The target is a response regulator transcription factor from Slackia exigua, possibly a single domain of it, and the binder is a nanobody. All structures and shifts in binding described here are computed, not measured.

Target sequence: MGEGRTLEARYNELAGEFKLTPREVEVMMYLYRGRTKAYIAETLFLTENTVRGHAKHLYAELDVHSRRDLLDLIDAVDTDSQRTDARSLRSEG

Starting design: QVQLVESGGALVQPGGSLRLSCAASGFIFSITSLRWYRQAPGKEREWVAGMLIRVPFTSYEDSVKGRFTISRDDARNTVYLQMNSLKPEDTAVYYCNVKGDDEYWGQGTQVTVSS

The two are predicted to dock like this:
């Protein structure tokens, strides 16, 4: 598990890198802590269906396919320094 | 113009290994993830493995964890799927997928695991 960085810093990095909406970030935070979609809906004053939609989009944006993968991704974020930016997949020319 | 071309699919015996390749040509803006999907006869296409570009993270569908490895070679503009300990249930057409500002698919390569 990652140490030395707050969960908030990890959430913010993922939000920036993957263009997550504020609602998706909130849903991600609760899912990370093991909350049910019912709990999230009640807490955010949304329907469960709306929460399910946000979670679906969140998973799609992060390209994760299970809660375990989501947790592992969040734990893998580790930047106390500058990151290397991603580049397009193309031939050198 | 972007083109993804898979190769490496073959007929192999159970327990065998294959390495699939996906060569990309053209320019894909702002790549976020590289993925492999597969589709067995009569089934929906399913995600197999993924690699994020902006955060060094790989992930795998449960049935292939420990057997399959996604990787890339930026110099060759190629994505790989190393498949070890192949089983008959791995029989499928395998598709390469790249997501950036748009999403791109290859045409697929057939993998058949049979005695």
């Amino acid at each position: 598990m990652g140490e030395g960085r707050t969960l908030e810093a990890r959430y913010n990095e993922l939000a920036g890198e993957f263009k997550l909406t504020p609602r998706e970030v909130e849903v991600m935070m609760y899912l990370y802590r093991g909350r049910t979609k019912a709990y999230i809906a009640e807490t955010l004053f949304l329907t469960e269906n709306t929460v399910r939609g946000h979670a679906k989009h969140l998973y799609a944006e992060l390209d994760v396919h299970s809660r375990r993968d989501l947790l592992d991704l969040i734990d893998a974020v580790d930047t106390d320094s500058q990151r290397t930016d991603a580049r397009s997949l193309r031939s050198e020319g | 113009q972007v083109q993804l071309v898979e190769s490496g699919g073959a007929l192999v015996q159970p327990g065998g290994s294959l390495r699939l390749s996906c060569a990309a040509s053209g320019f894909i803006f702002s790549i976020t993830s590289l993925r492999w999907y597969r589709q067995a006869p009569g089934k929906e296409r399913e995600w197999v493995a993924g690699m994020l570009i902006r955060v060094p993270f790989t992930s795998y569908e449960d049935s292939v964890k420990g057997r399959f490895t996604i990787s890339r070679d930026d110099a060759r503009n190629t994505v790989y799927l190393q498949m070890n300990s192949l089983k008959p249930e791995d029989t499928a057409v395998y598709y390469c997928n790249v997501k950036g500002d748009d999403e791109y698919w290859g045409q697929g390569t057939q993998v058949t695991v049979s005695s």

Residues are numbered sequentially along each chain, not by an antibody scheme. The nanobody sits on a partly helical face of the target, mainly through CDR2. Binder L52 and V55 lie against target F18 and L73, binder F57 against target D72 and L73, and binder R54 against target E17. From CDR1, S33 touches target loop residue D63, and R35 forms a salt bridge with it. Framework W47 rests on target H65.

## Candidate 1

The binder is altered by S33I and D101E, and its predicted grip loosens. In CDR1, a branched hydrocarbon replaces the small polar S33 beside target D63, while D101 in CDR3 has no steady contact to lose. The variant cannot be placed reliably, so the cause stays open. The starting design remains the working design.

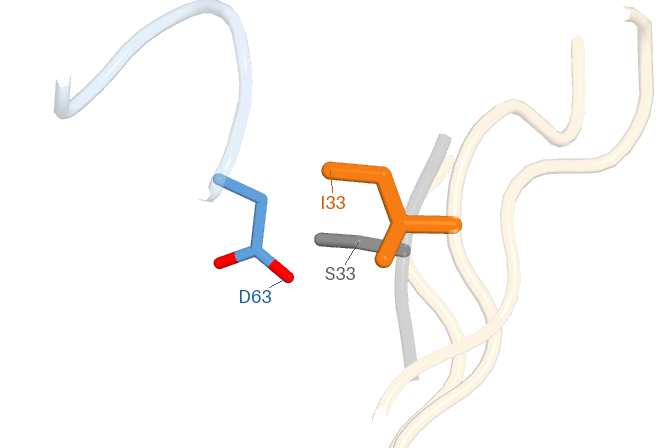
Binder S33I beside target D63, with the old side chain gray, the new one orange and the target blue. Throughout, dashed lines are the polar contacts of just the one model drawn; the discussion ignores those that don't recur across predictions.

## Candidate 2

Following R35Y and F57V, the binder is predicted to bind far less tightly. Tyrosine lacks the charge that pairs R35 with target D63, and valine offers less surface than F57 to target D72 and L73. Either loss could matter, but no dependable pose emerges to tell them apart.

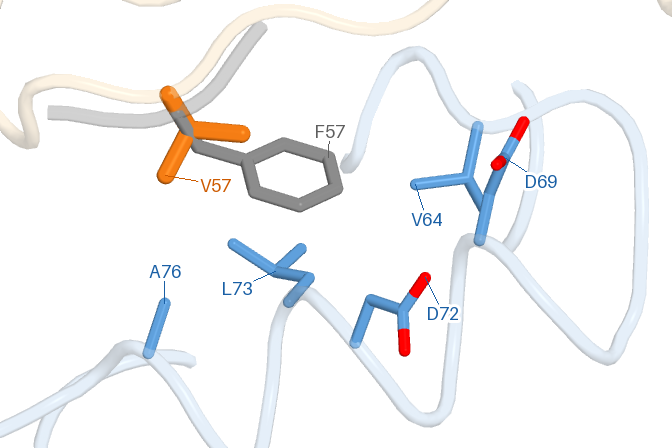
Binder F57V laid onto the earlier pose, near target D72 and L73.

## Candidate 3

G50H with F57W: the predicted call is much worse. Both add bulk to CDR2, one where glycine has no steady contact, the other where phenylalanine meets target D72 and L73. Crowding is plausible, though the placement is too uncertain to show it.

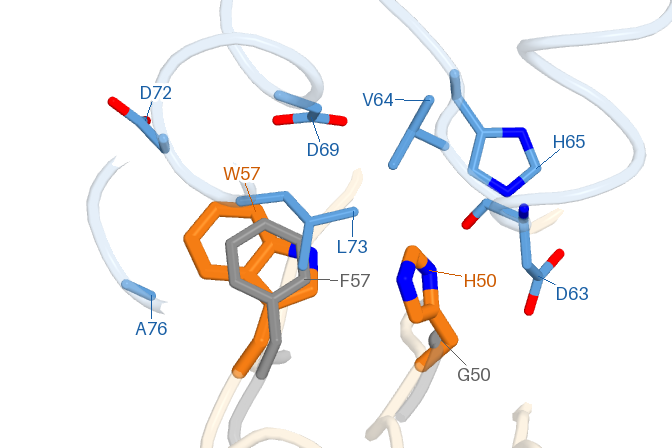
Binder F57W and G50H near target D63, H65, D72 and L73.

## Candidate 4

For the L52Y, P56R variant, the computed verdict is strongly detrimental. A larger ring with a polar tip replaces the leucine against target F18 and L73. Binder P56 has no lasting contact, but proline may help shape CDR2. With no trustworthy pose, neither change can be singled out.

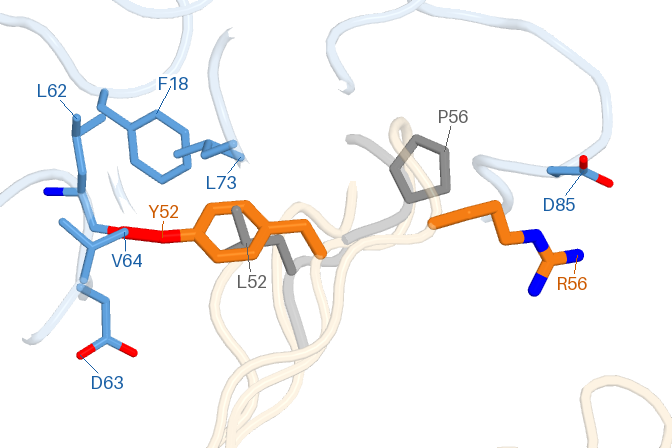
Binder L52Y and P56R with target F18, L62, D63 and L73.

## Candidate 5

With F57R and D101I, the binder is expected to bind far less tightly. A flexible, charged side chain replaces the ring on target D72 and L73, while binder D101 has no steady partner. No reliable pose forms, perhaps because arginine suits the nonpolar L73 poorly despite the acid beside it.

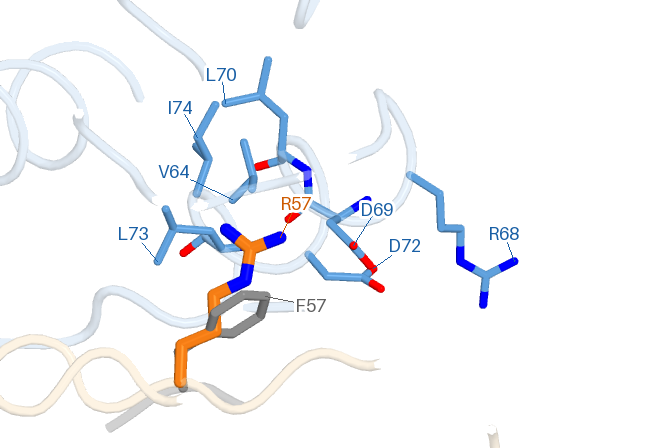
Binder F57R laid onto the earlier pose, among target D69, D72 and L73.

## Candidate 6

G26Q and I28Q alter CDR1, and the predicted grip stays about as it was. Neither position holds the target before, and now Q26 and Q28 only graze target S91 and L89, respectively. As the pose shifts, binder F29 meets target R90 and binder R54 gains a salt bridge to target E17, but binder V55 leaves target F18. These may offset one another, and the changes are not kept.

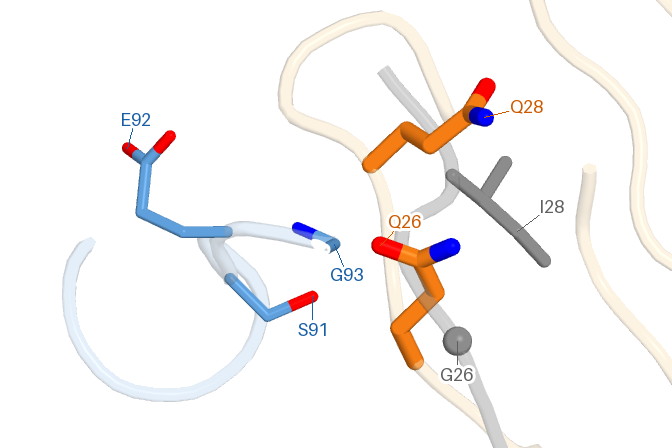
Binder G26Q and I28Q near target S91 and E92, with the old binder laid onto the new pose.

## Candidate 7

Following F29T and S30L, the binder is predicted to bind about as tightly as the working design. The pose moves, but neither CDR1 position engages the target steadily before or after, which fits the flat result. Neither change is kept.

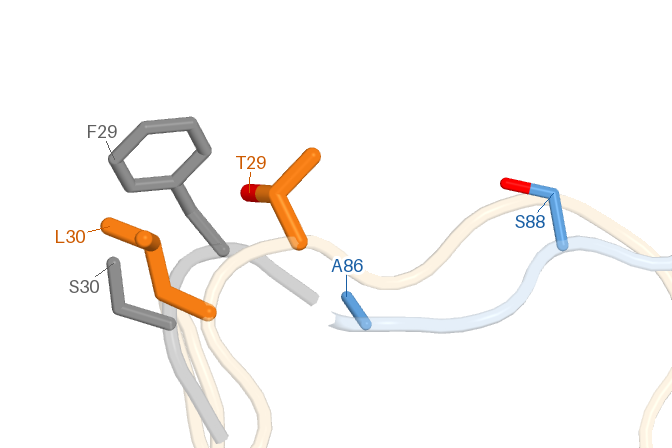
Binder S30L and F29T with target A86 and S88.

## Candidate 8

F27M with F57L: the predicted call is far worse. Binder F27 has no steady contact, so suspicion falls on F57, whose flat ring may fit target D72 and L73 as leucine cannot. That is an inference, since the changes come together and the pose is unresolved.

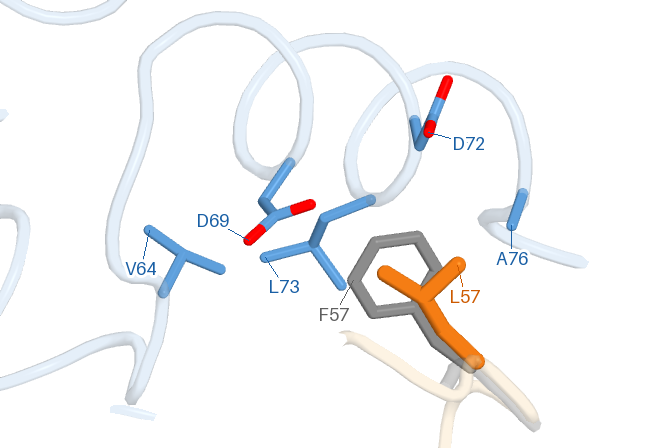
Binder F57L near target D69, D72, L73 and A76.

## Candidate 9

The F29S, V55I variant gets a computed verdict of beneficial. Binder position 29 still has no steady contact. V55 lies on target F18 and L73, whereas I55, one carbon larger, covers the nonpolar helix patch of target L73, A76 and V77. The pose shifts, and binder R54 gains a salt bridge to target E17. The source of the gain is not isolated, and both changes enter the working design.

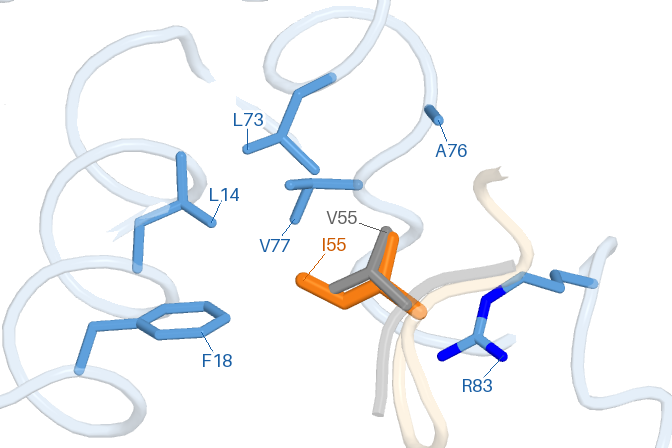
Binder V55I among target F18, L73, A76 and V77.

## Candidate 10

With I55V and D102G, the binder is expected to bind about as tightly. Valine returns to target F18 and L73, giving up A76 and V77, and CDR3 position 102 stays unengaged. Binder S33 gains a hydrogen bond to target D63, while binder L52 loses target F18. This cautions against crediting isoleucine alone for the previous gain. The working design keeps I55 and D102.

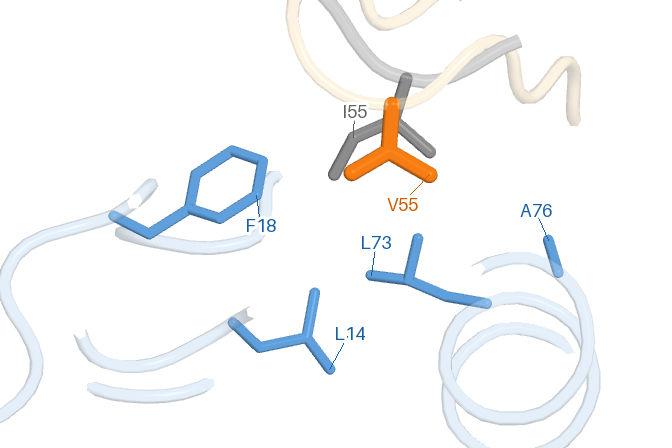
Binder I55V near target F18, L73 and A76, with the old binder laid onto the new pose.

## Candidate 11

The binder takes R35Q and L52I, and its modelled grip loosens. I52 keeps leucine's contacts with target F18 and L73. Q35 still touches target D63, but a hydrogen bond replaces the salt bridge. Losing the charge pair is the likelier cost, even though binder S33 adds a hydrogen bond to the same aspartate.

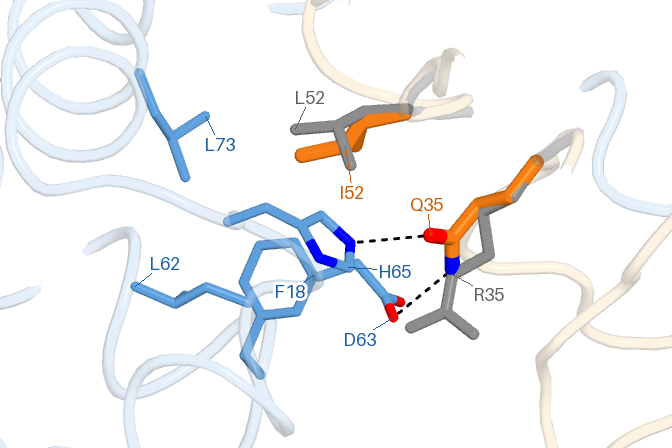
Binder L52I and R35Q near target F18, D63 and L73, with the old binder laid onto the new pose.

## Candidate 12

Following I55V and F57R, predicted binding is far weaker. In the working design, F57 nestles among target V64, D69, D72, L73 and A76, whereas the variant has no credible pose. Since valine at 55 is tolerated in candidate 10, arginine is the probable cause.

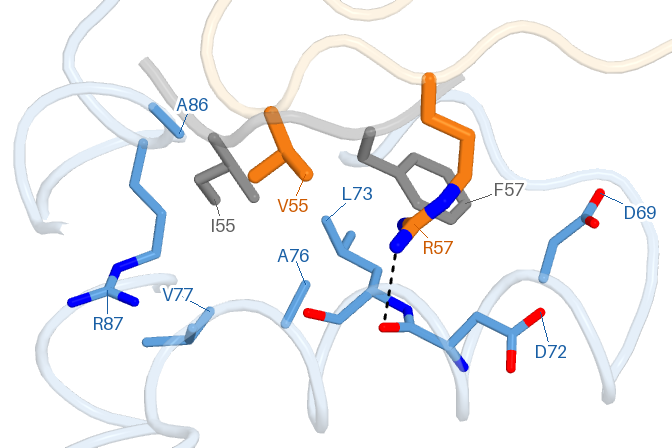
Binder F57R and I55V with target D69, D72, L73, A76 and V77.

## Candidate 13

L52P with R54Q: the predicted call is little difference. P52 only brushes target F18 and L73, where leucine sits snugly. Q54 loses the salt bridge to target E17 but still touches it and reaches target R87, which also forms a backbone-to-backbone hydrogen bond with binder I31. The new contacts may compensate for the losses. The working design stands.

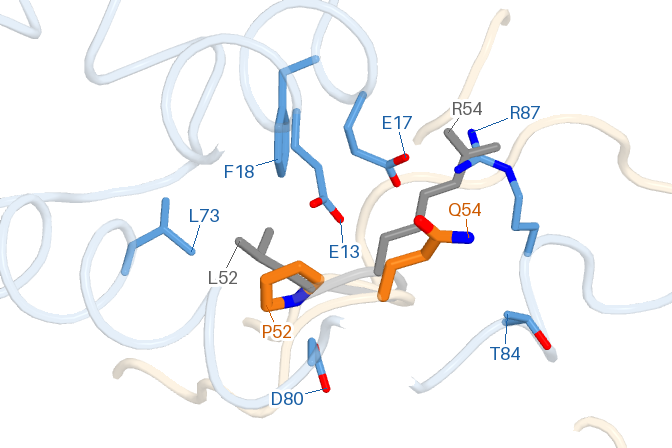
Binder R54Q and L52P near target E17, F18, L73 and R87, with the old binder laid onto the new pose.

## Candidate 14

For S33L with L52Y, the computed verdict is beneficial. Where S33 only skims target D63, L33 lies against both D63 and F18. Y52 keeps leucine's contacts with target F18 and L73 and adds hydrogen bonding to the backbone of target L62 and D63. Tyrosine seems suited to a nonpolar patch edged by a loop, which suggests that candidate 4 suffers from P56R or its different background. Both changes are carried forward and share the credit.

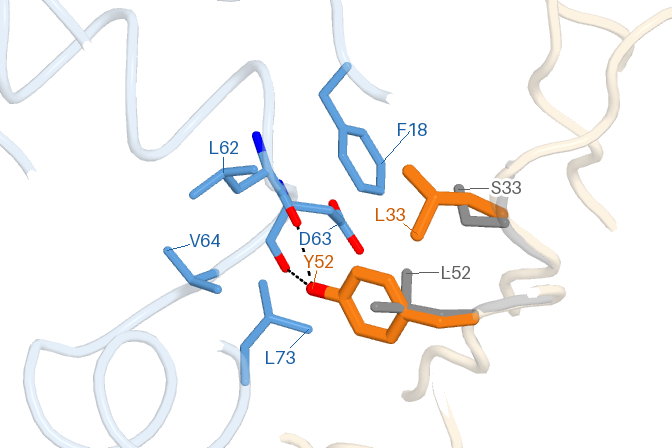
Binder L52Y and S33L near target F18, L62, D63 and L73, with the old binder laid onto the new pose.

## Candidate 15

With Y52R and S59N, the binder is expected to bind less tightly. R52 still bonds to the backbone of target L62 and D63 but no longer covers F18 and L73. Binder S59 barely reaches target D69, while N59 rests on it and hydrogen-bonds to both it and the target D63 backbone. The added polar contacts apparently fail to repay the lost ring packing.

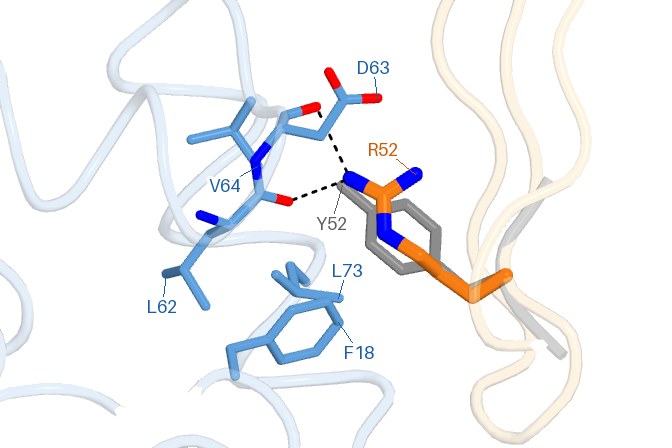
Binder Y52R beside target F18, L62, D63 and L73.

## Candidate 16

The binder is altered by T32S and F57Y, and its predicted grip tightens. Y57 keeps a ring on target D72 and L73 and turns a simple contact with target D69 into a hydrogen bond. S32 keeps threonine's contacts with target E17 and F18 and adds a hydrogen bond to E17, though binder R54 stops packing there. Each new side chain appears to pair a hydroxyl with an acid while preserving the fit. Both join the working design, their separate contributions unknown.

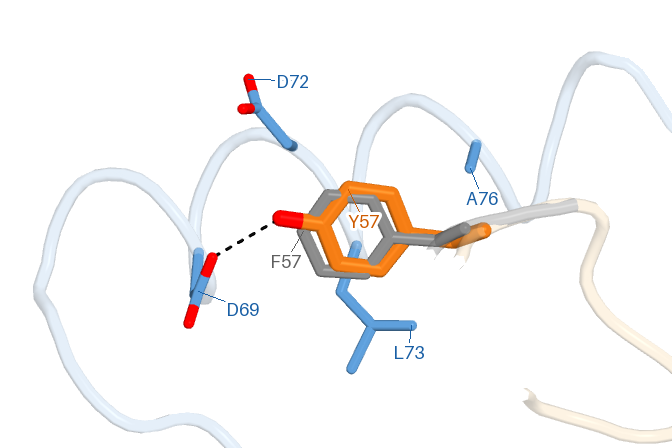
Binder F57Y beside target D69, D72, L73 and A76.

## Candidate 17

Following I55L and Y57F, the binder is predicted to bind far less tightly. F57 touches target D69, D72 and L73 but loses the hydrogen bond to D69. L55, branched differently from isoleucine, keeps target V77 and loses L73 and A76. The pose shifts, and binder S32 no longer lies against target E17. Both changes may contribute, and neither is kept.

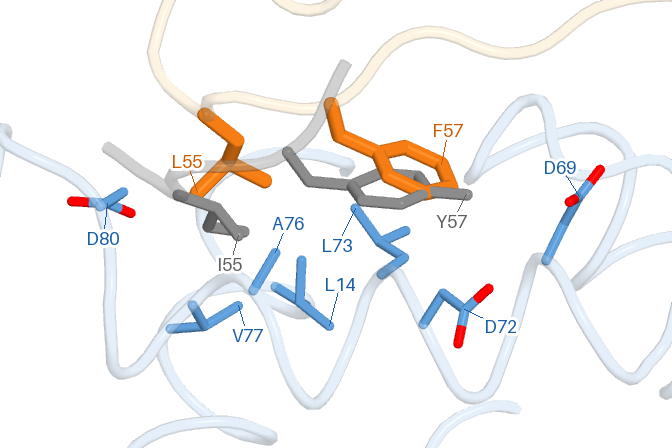
Binder Y57F and I55L among target D69, D72, L73, A76 and V77.

## The final design and what the target wants

Candidate 16 is the best overall, carrying F29S, T32S, S33L, L52Y, V55I and F57Y. It is predicted to bind far better than the starting design, with moderate confidence in the modelled interface.

Final design: QVQLVESGGALVQPGGSLRLSCAASGFISSISLLRWYRQAPGKEREWVAGMYIRIPYTSYEDSVKGRFTISRDDARNTVYLQMNSLKPEDTAVYYCNVKGDDEYWGQGTQVTVSS

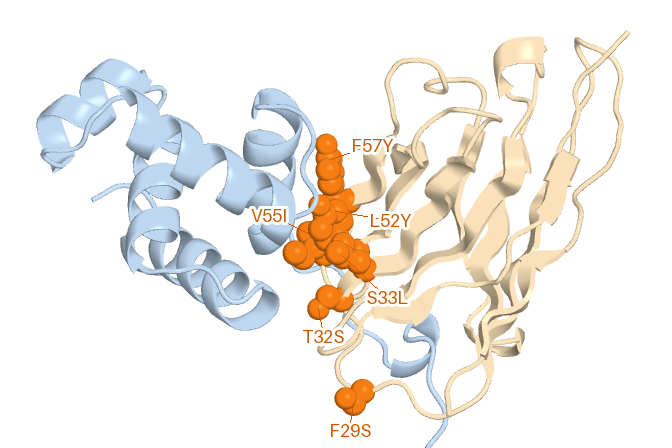
The final complex, with the target pale blue, the binder pale orange and side chains that differ from the start as orange spheres.

The predictions favor a binder that covers target F18, L73, A76 and V77 with nonpolar surface and offers polar partners to the surrounding acids. In CDR2, that means tyrosines at 52 and 57, whose rings pack while their hydroxyls can reach the target's L62 and D63 backbone and D69, respectively. Position 55 suits isoleucine or valine. R54 pairs with target E17 but appears replaceable.

In CDR1, the favored set is serine at 32 for target E17, leucine at 33 for target F18 and D63, and arginine at 35 for the salt bridge to D63. Framework W47 on target H65, and binder I31, L34 and N77 on target L89, add contacts whose value is untested.

The predictions disfavor designs with valine, leucine, arginine or tryptophan at binder position 57, an uncharged residue at 35, isoleucine at 33, arginine at 52 or leucine at 55, although each is seen only alongside a second change. New hydrogen bonds look most useful when they preserve the existing packing and the charge pair with target D63.